Engineer: The target is a chemotaxis protein from Betaproteobacteria: MSEPAWLSYAGAITGTIGAITGIAGATMGYISYRRSGQMKALDLRLELRKAVNELRTAVQNLPSLLERAKNSHTAVASAIGHLGSGALQQWLSECEADLSAAKTLEAEVPDPSANYEHLAHSELETKLVAVHSLQSKATRLSEKYHAALAADDKEREQIRADVRVRTQAKL

The starting minibinder is: SLEEIYKEMLKEYFRRRAKFKGGDEEEAKVLKKMSEYNSRMYQLILLLEEEPSDEYLKMMKEIIKEAREFMKKNPQ

A model of the two together, with the target as the first chain:
Amino acid sequence: MSEPAWLSYAGAITGTIGAITGIAGATMGYISYRRSGQMKALDLRLELRKAVNELRTAVQNLPSLLERAKNSHTAVASAIGHLGSGALQQWLSECEADLSAAKTLEAEVPDPSANYEHLAHSELETKLVAVHSLQSKATRLSEKYHAALAADDKEREQIRADVRVRTQAKL
Amino acid sequence: SLEEIYKEMLKEYFRRRAKFKGGDEEEAKVLKKMSEYNSRMYQLILLLEEEPSDEYLKMMKEIIKEAREFMKKNPQ
């Protein structure tokens, strides 16, 4: 009893088409998955480079800001006769501690020559979170001392008015 | 410039204060007088920022002369 040869060929052809279709679909799914991951990693590398550059600029600006704030507050204290005060001494000590913190932040800023091309997506995310944490610290210091300078500017306006009255009365 | 001289006077105050030992009443009087000179100097700088004045400049020069003479009489 011979089986119909064409039925055997139909089954072999159908099975072969099914296997090729299955391999092609898995290959296309894998390629699509890899391309999606490569695009996300490229996006994160660009974002990380931008965040590191912003952090570096922010941290580099802190020492001059703190020096301006120190000079401003010391001068205001001088004008009101408080150079020897405990309040000024405590303020200067806090400013020095914050300058130390700024130097620590500077040491933690990633090297500008760092290569991120070999990092996996999760490693890039971890580094980006760390950079944003450092940026928050730099921003807090910047806001604190800009506010201190603004408060000193307001005090200087009042001191100037008071001193003008006293000085003109003596002339 | 007179502002640079003020900055030097301020640095001298803090340099001398850093060596100050509590209970030295004579050094405390010297530091107080130095702080009074610094106060008078900066007050005039604030006035000069709003208006130029030969009189304020003259007053600053007199304070500097007075302070230098005081420091000669009170060496560390």

Analyst: All structures and binding effects discussed here are computed predictions rather than measurements.

Engineer: What does R17K, in the binder's first helix, do?

Analyst: It is favored by the calculation and becomes the baseline. R17 lay against target G84 and hydrogen-bonded to its backbone, whereas the shorter lysine only grazes it. Elsewhere, binder Q43 gains a hydrogen bond to target R166. That may outweigh the lost contact, though the link between the sites is unclear.

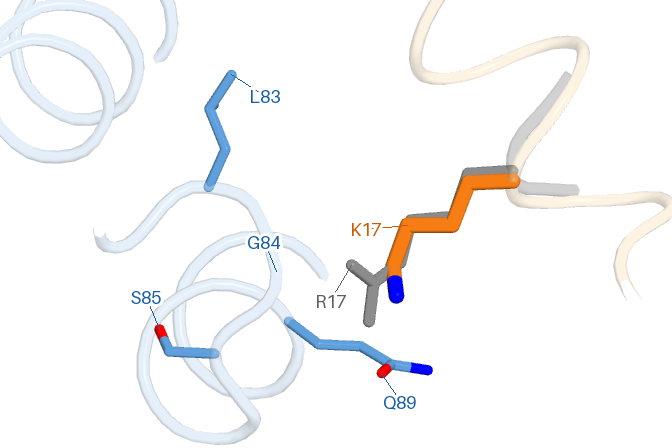
R17K is shown near target L83, G84, S85 and Q89, with the old side chain gray, the new one orange and target residues blue. Only one of the repeated predictions is pictured each time, with dashes for its possible hydrogen bonds; some don't hold up in repeat predictions, and the text doesn't count them.

Engineer: And E55D, in the third helix?

Analyst: The score is essentially unchanged, so E55 stays. Aspartate keeps the charge and, though shorter, still rests against target L171. Binder Y56 adds a hydrogen bond to target Q168, with no evident benefit.

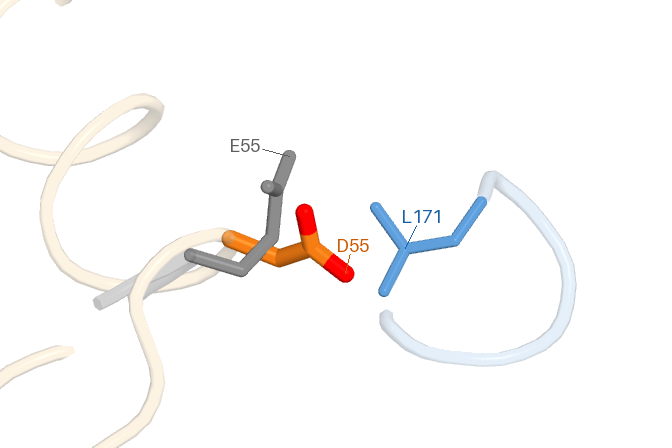
E55D is shown with target L171.

Engineer: What about S39I, in the second helix?

Analyst: That is a large predicted loss, and it is dropped. Serine nestled against target A79 and hydrogen-bonded to the backbone of S78 and A79, while its own backbone bonded to S78. Isoleucine loses all this and touches target G81 instead. Binder Y6 gains a bond to S78, but binder S35 leaves target L83. The larger side chain probably cannot fit so close to the target's backbone.

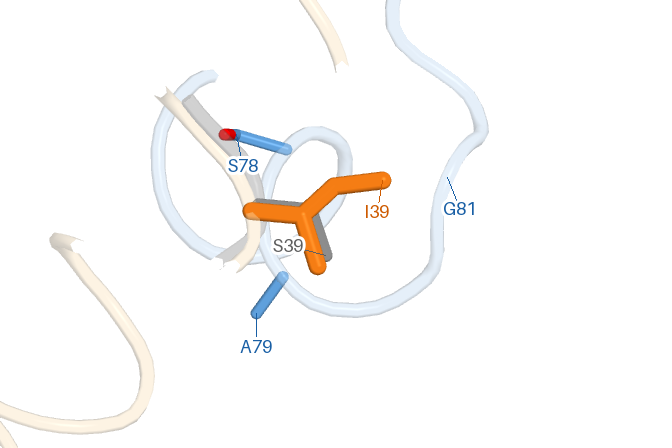
S39I is shown with target S78, A79 and G81.

Engineer: How does S39T compare?

Analyst: The calculation has no real preference, so serine remains. Threonine keeps a hydroxyl, bonds to the backbone of target S78 and sits against S78 and A79. It branches like isoleucine but is smaller, which suggests that branching alone is tolerable.

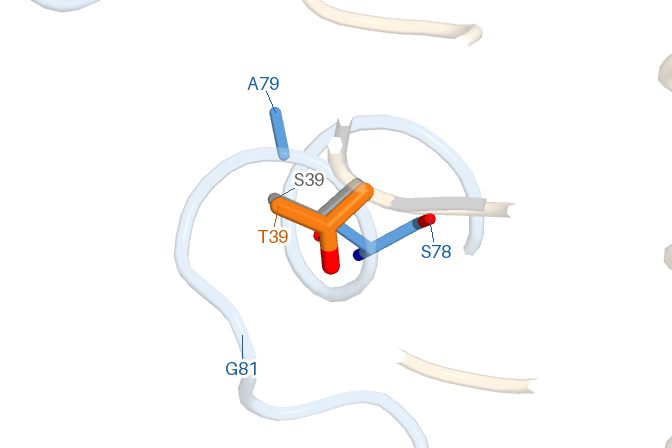
S39T is shown with target S78, A79 and G81.

Engineer: What happens with E51D/P52E/Q76N?

Analyst: This variant is superior by the score, and all three mutations enter the baseline. Positions 51 and 52 lie in the loop after the second helix and 76 at the binder's tail, and none touches the target steadily, before or after. Binder L46 gains contact with target R160, while binder E50 loses its salt bridge to that arginine. Replacing proline might relax the loop, but the contacts give no clear explanation and no single mutation can be credited.

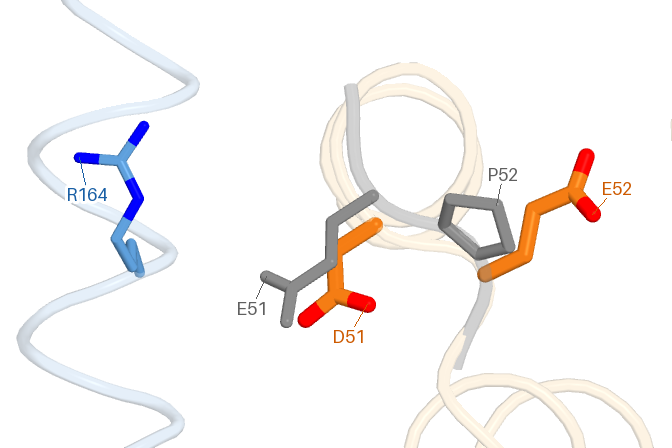
E51D and P52E are shown with target R164.

Engineer: How about L10V/Q43R/L47F, across the first two helices?

Analyst: The calculation strongly disfavors it, so it is set aside. L10 contacted target T74 and L83, but the shorter valine only brushes T74. Arginine at 43 keeps the bond to target A79's backbone, yet loses V163 and puts a positive charge beside R166, where glutamine had a hydrogen bond. L47 spanned target V163, R164 and T167, whereas phenylalanine reaches only V163. Binder E50 regains its R160 salt bridge, but binder S35, L46 and M59 lose contacts. Any of the three mutations could contribute.

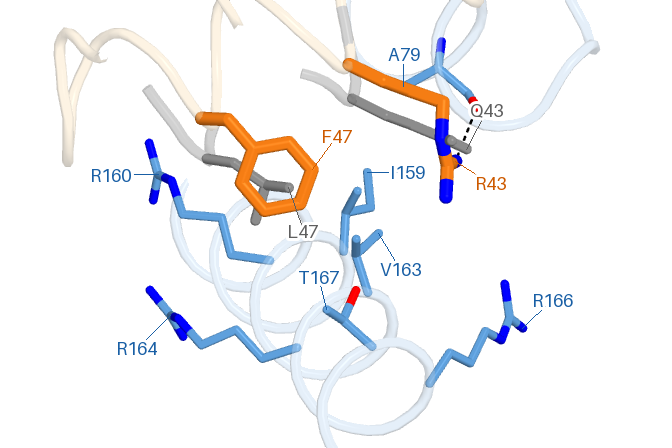
Q43R and L47F are shown with target A79, I159, R160, V163, R164, R166 and T167.

Engineer: What does L46K do in the second helix?

Analyst: It brings a large predicted loss and is discarded. Leucine lay against target R156, I159 and R160, with a backbone hydrogen bond to R160. With lysine, the binder cannot be placed reliably, so there are no new contacts to read. Plausibly, this patch suits a hydrocarbon against the isoleucine and the arginines' carbon stems, and repels another positive charge.

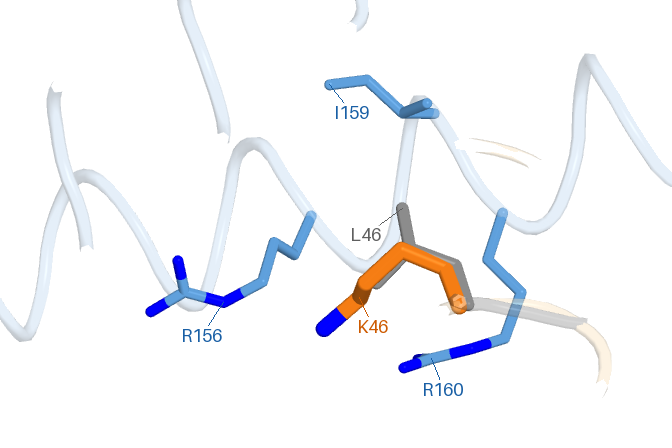
L46K, laid onto the earlier design's pose, is shown with target R156, I159 and R160.

Engineer: And Y13Q/L46I/Y56E, with a mutation in each helix?

Analyst: By the score it is far inferior, and the baseline stands. Y13 touched target L83, L46 occupied the patch around I159, and Y56 met T167 and hydrogen-bonded to Q168. The variant's binding arrangement is too uncertain to interpret. Losing both aromatic rings while reshaping position 46 may remove too much nonpolar contact, but isoleucine's own effect cannot be separated out.

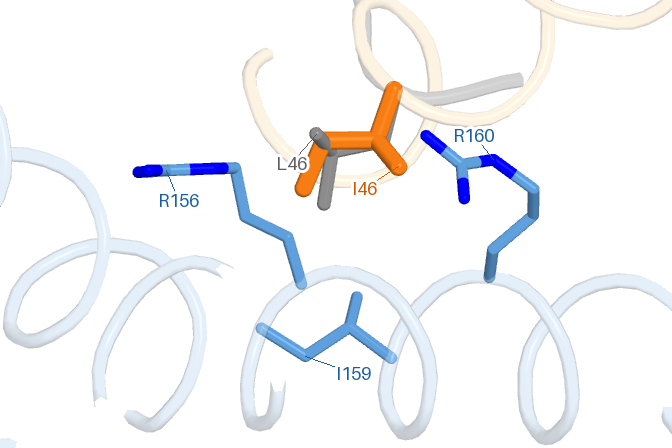
L46I is shown with target R156, I159 and R160.

Engineer: What about Q43Y?

Analyst: Tyrosine is heavily disfavored by the calculation, so Q43 stays. Glutamine fitted against target A79 and V163, hydrogen-bonding to A79's backbone and to R166. No dependable arrangement emerges for the variant. A rigid ring is probably too bulky here, and it cannot reproduce the amide's pairing of donor and acceptor.

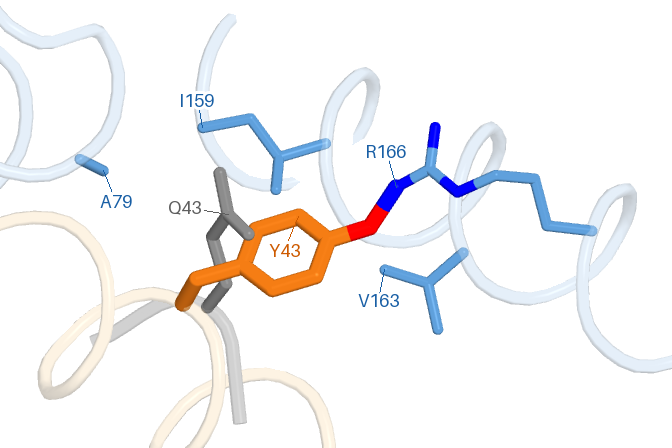
Q43Y is shown with target A79, I159, V163 and R166.

Engineer: How does N38Q, in the second helix, fare?

Analyst: There is no appreciable predicted gain or loss, and it is not adopted. The longer amide still touches target L83, and its backbone still bonds to target S78. Binder Y6 gains a hydrogen bond to S78, while the one from binder S39's backbone disappears.

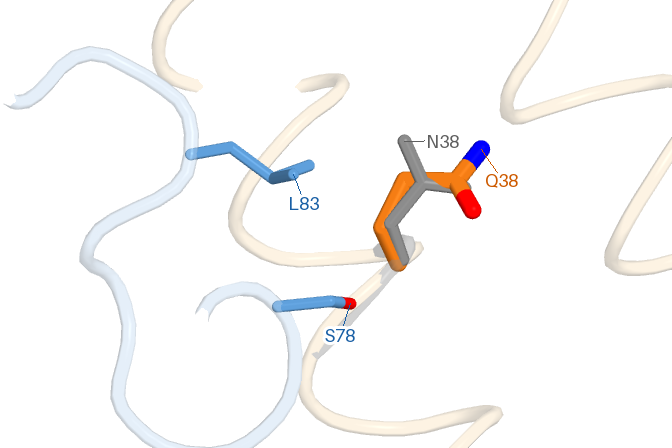
N38Q is shown with target S78 and L83.

Engineer: And Y13R, in the first helix?

Analyst: It is inferior by the score, so tyrosine is kept. Both residues contact target L83, so the contacts alone do not explain the difference. A broad ring may cover that leucine better than a flexible, charged chain does.

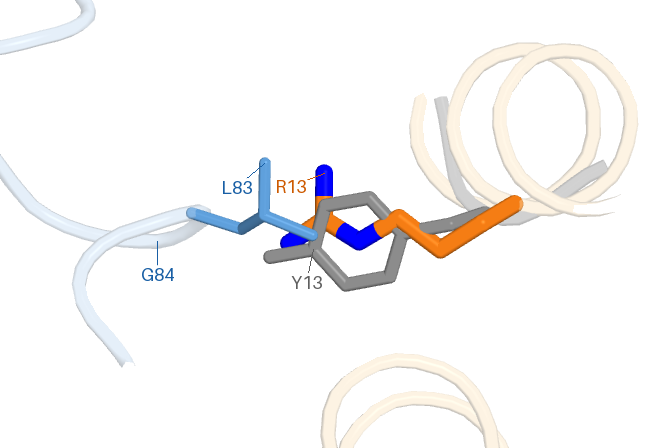
Y13R is shown with target L83 and G84.

Engineer: What does N38L do?

Analyst: It gives a predicted gain and joins the baseline. Leucine keeps the contact with target L83 but loses the backbone bond to target S78. Binder Y6 gains a bond to S78 and binder S39's backbone loses one, but that exchange also accompanied the neutral N38Q. The likelier explanation is that a nonpolar side chain suits L83 better than either amide.

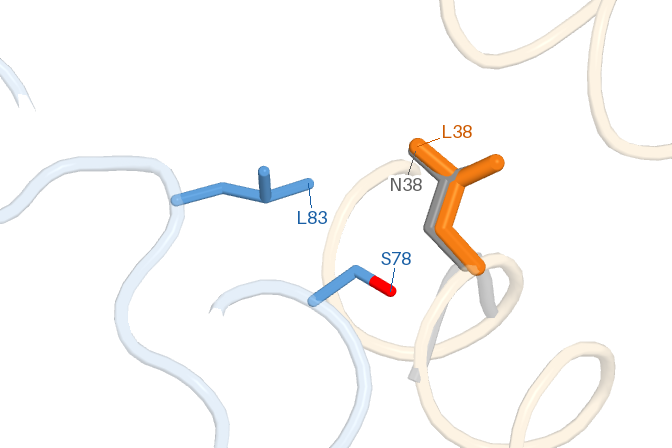
N38L is shown with target S78 and L83.

Engineer: What about Q43M?

Analyst: The calculation disfavors methionine, and glutamine remains. Methionine touches target A79 and V163 but lacks glutamine's hydrogen bonds to A79's backbone and R166. Binder L47 also loses target T167, while binder Y13 gains a bond to the backbone of target G84. Filling this space appears insufficient without the polar bonds.

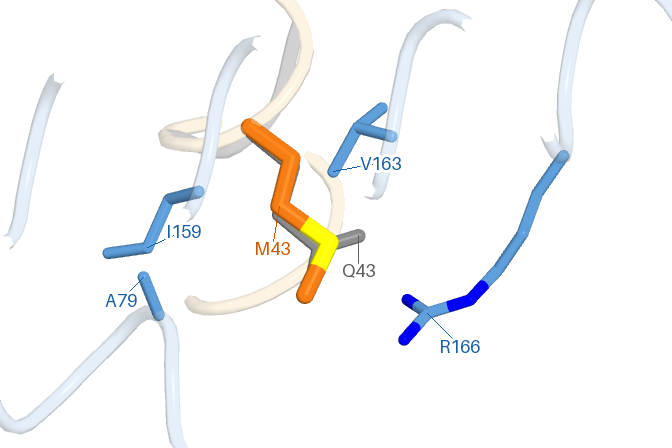
Q43M is shown with target A79, I159, V163 and R166.

Engineer: How does S39A turn out?

Analyst: It is about level by the score, leaving the baseline as it is. Alanine still sits against target A79 but has no hydroxyl to bond to the backbone of S78 and A79. Taken with threonine and isoleucine, this suggests that small size matters more here than hydrogen bonding.

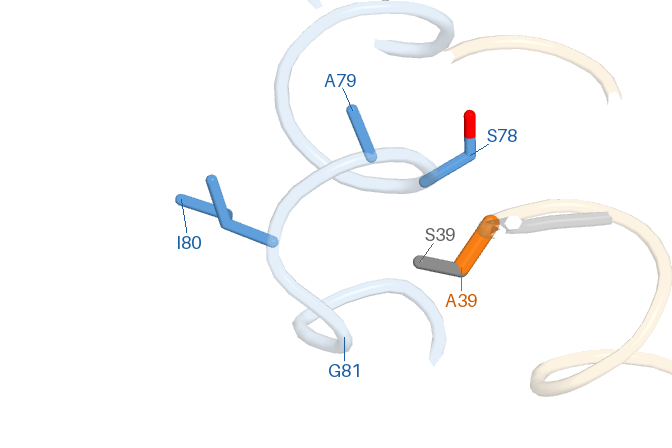
S39A is shown with target S78, A79, I80 and G81.

Engineer: And L2Y/S39A/F70L?

Analyst: The calculation neither favors nor disfavors the combination, so it is not carried forward. Alanine again keeps target A79 while giving up serine's hydrogen bonds. Positions 2 and 70, in the first and third helices, have no lasting target contact with either their old or new side chains.

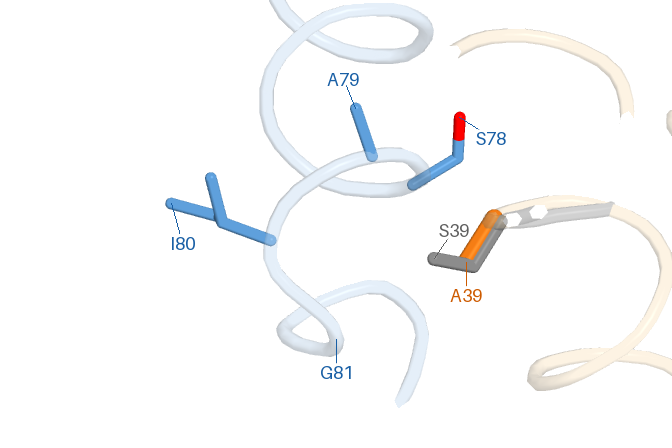
S39A is shown with target S78, A79, I80 and G81.

Engineer: Which design is best overall?

Analyst: The one carrying R17K/N38L/E51D/P52E/Q76N, a large predicted gain over the start, with a confidently modelled interface. Its sequence is: SLEEIYKEMLKEYFRRKAKFKGGDEEEAKVLKKMSEYLSRMYQLILLLEEDESDEYLKMMKEIIKEAREFMKKNPN

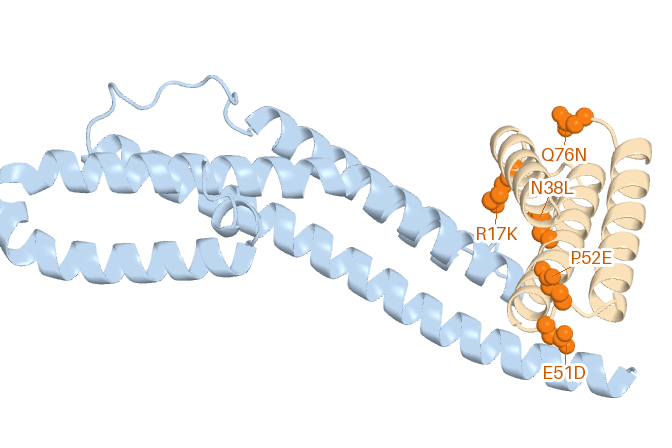
The whole final complex is shown with the target pale blue, the binder pale orange and side chains that differ from the start as orange spheres.

Engineer: What does this target want from a binder?

Analyst: The predictions favor nonpolar cover for target L83, supplied by binder L10, Y13, F14 and L38, with Y6 bonding to target S78 nearby. Along the second helix, they favor a small residue at 39, against target A79, and glutamine at 43, bridging A79's backbone and R166. Leucines at 46 and 47 cover the target helix from R156 to T167. Binder Y42 rests on target A75 and R156, E49 and E50 pair with target R160 and R164, and Y56 and M59 meet T167, though these binder residues are not tested individually.

The predictions argue against bulk at 39, a ring or a nonpolar replacement at 43, arginine at 13, and positive charge facing the target's arginines, most clearly at 46.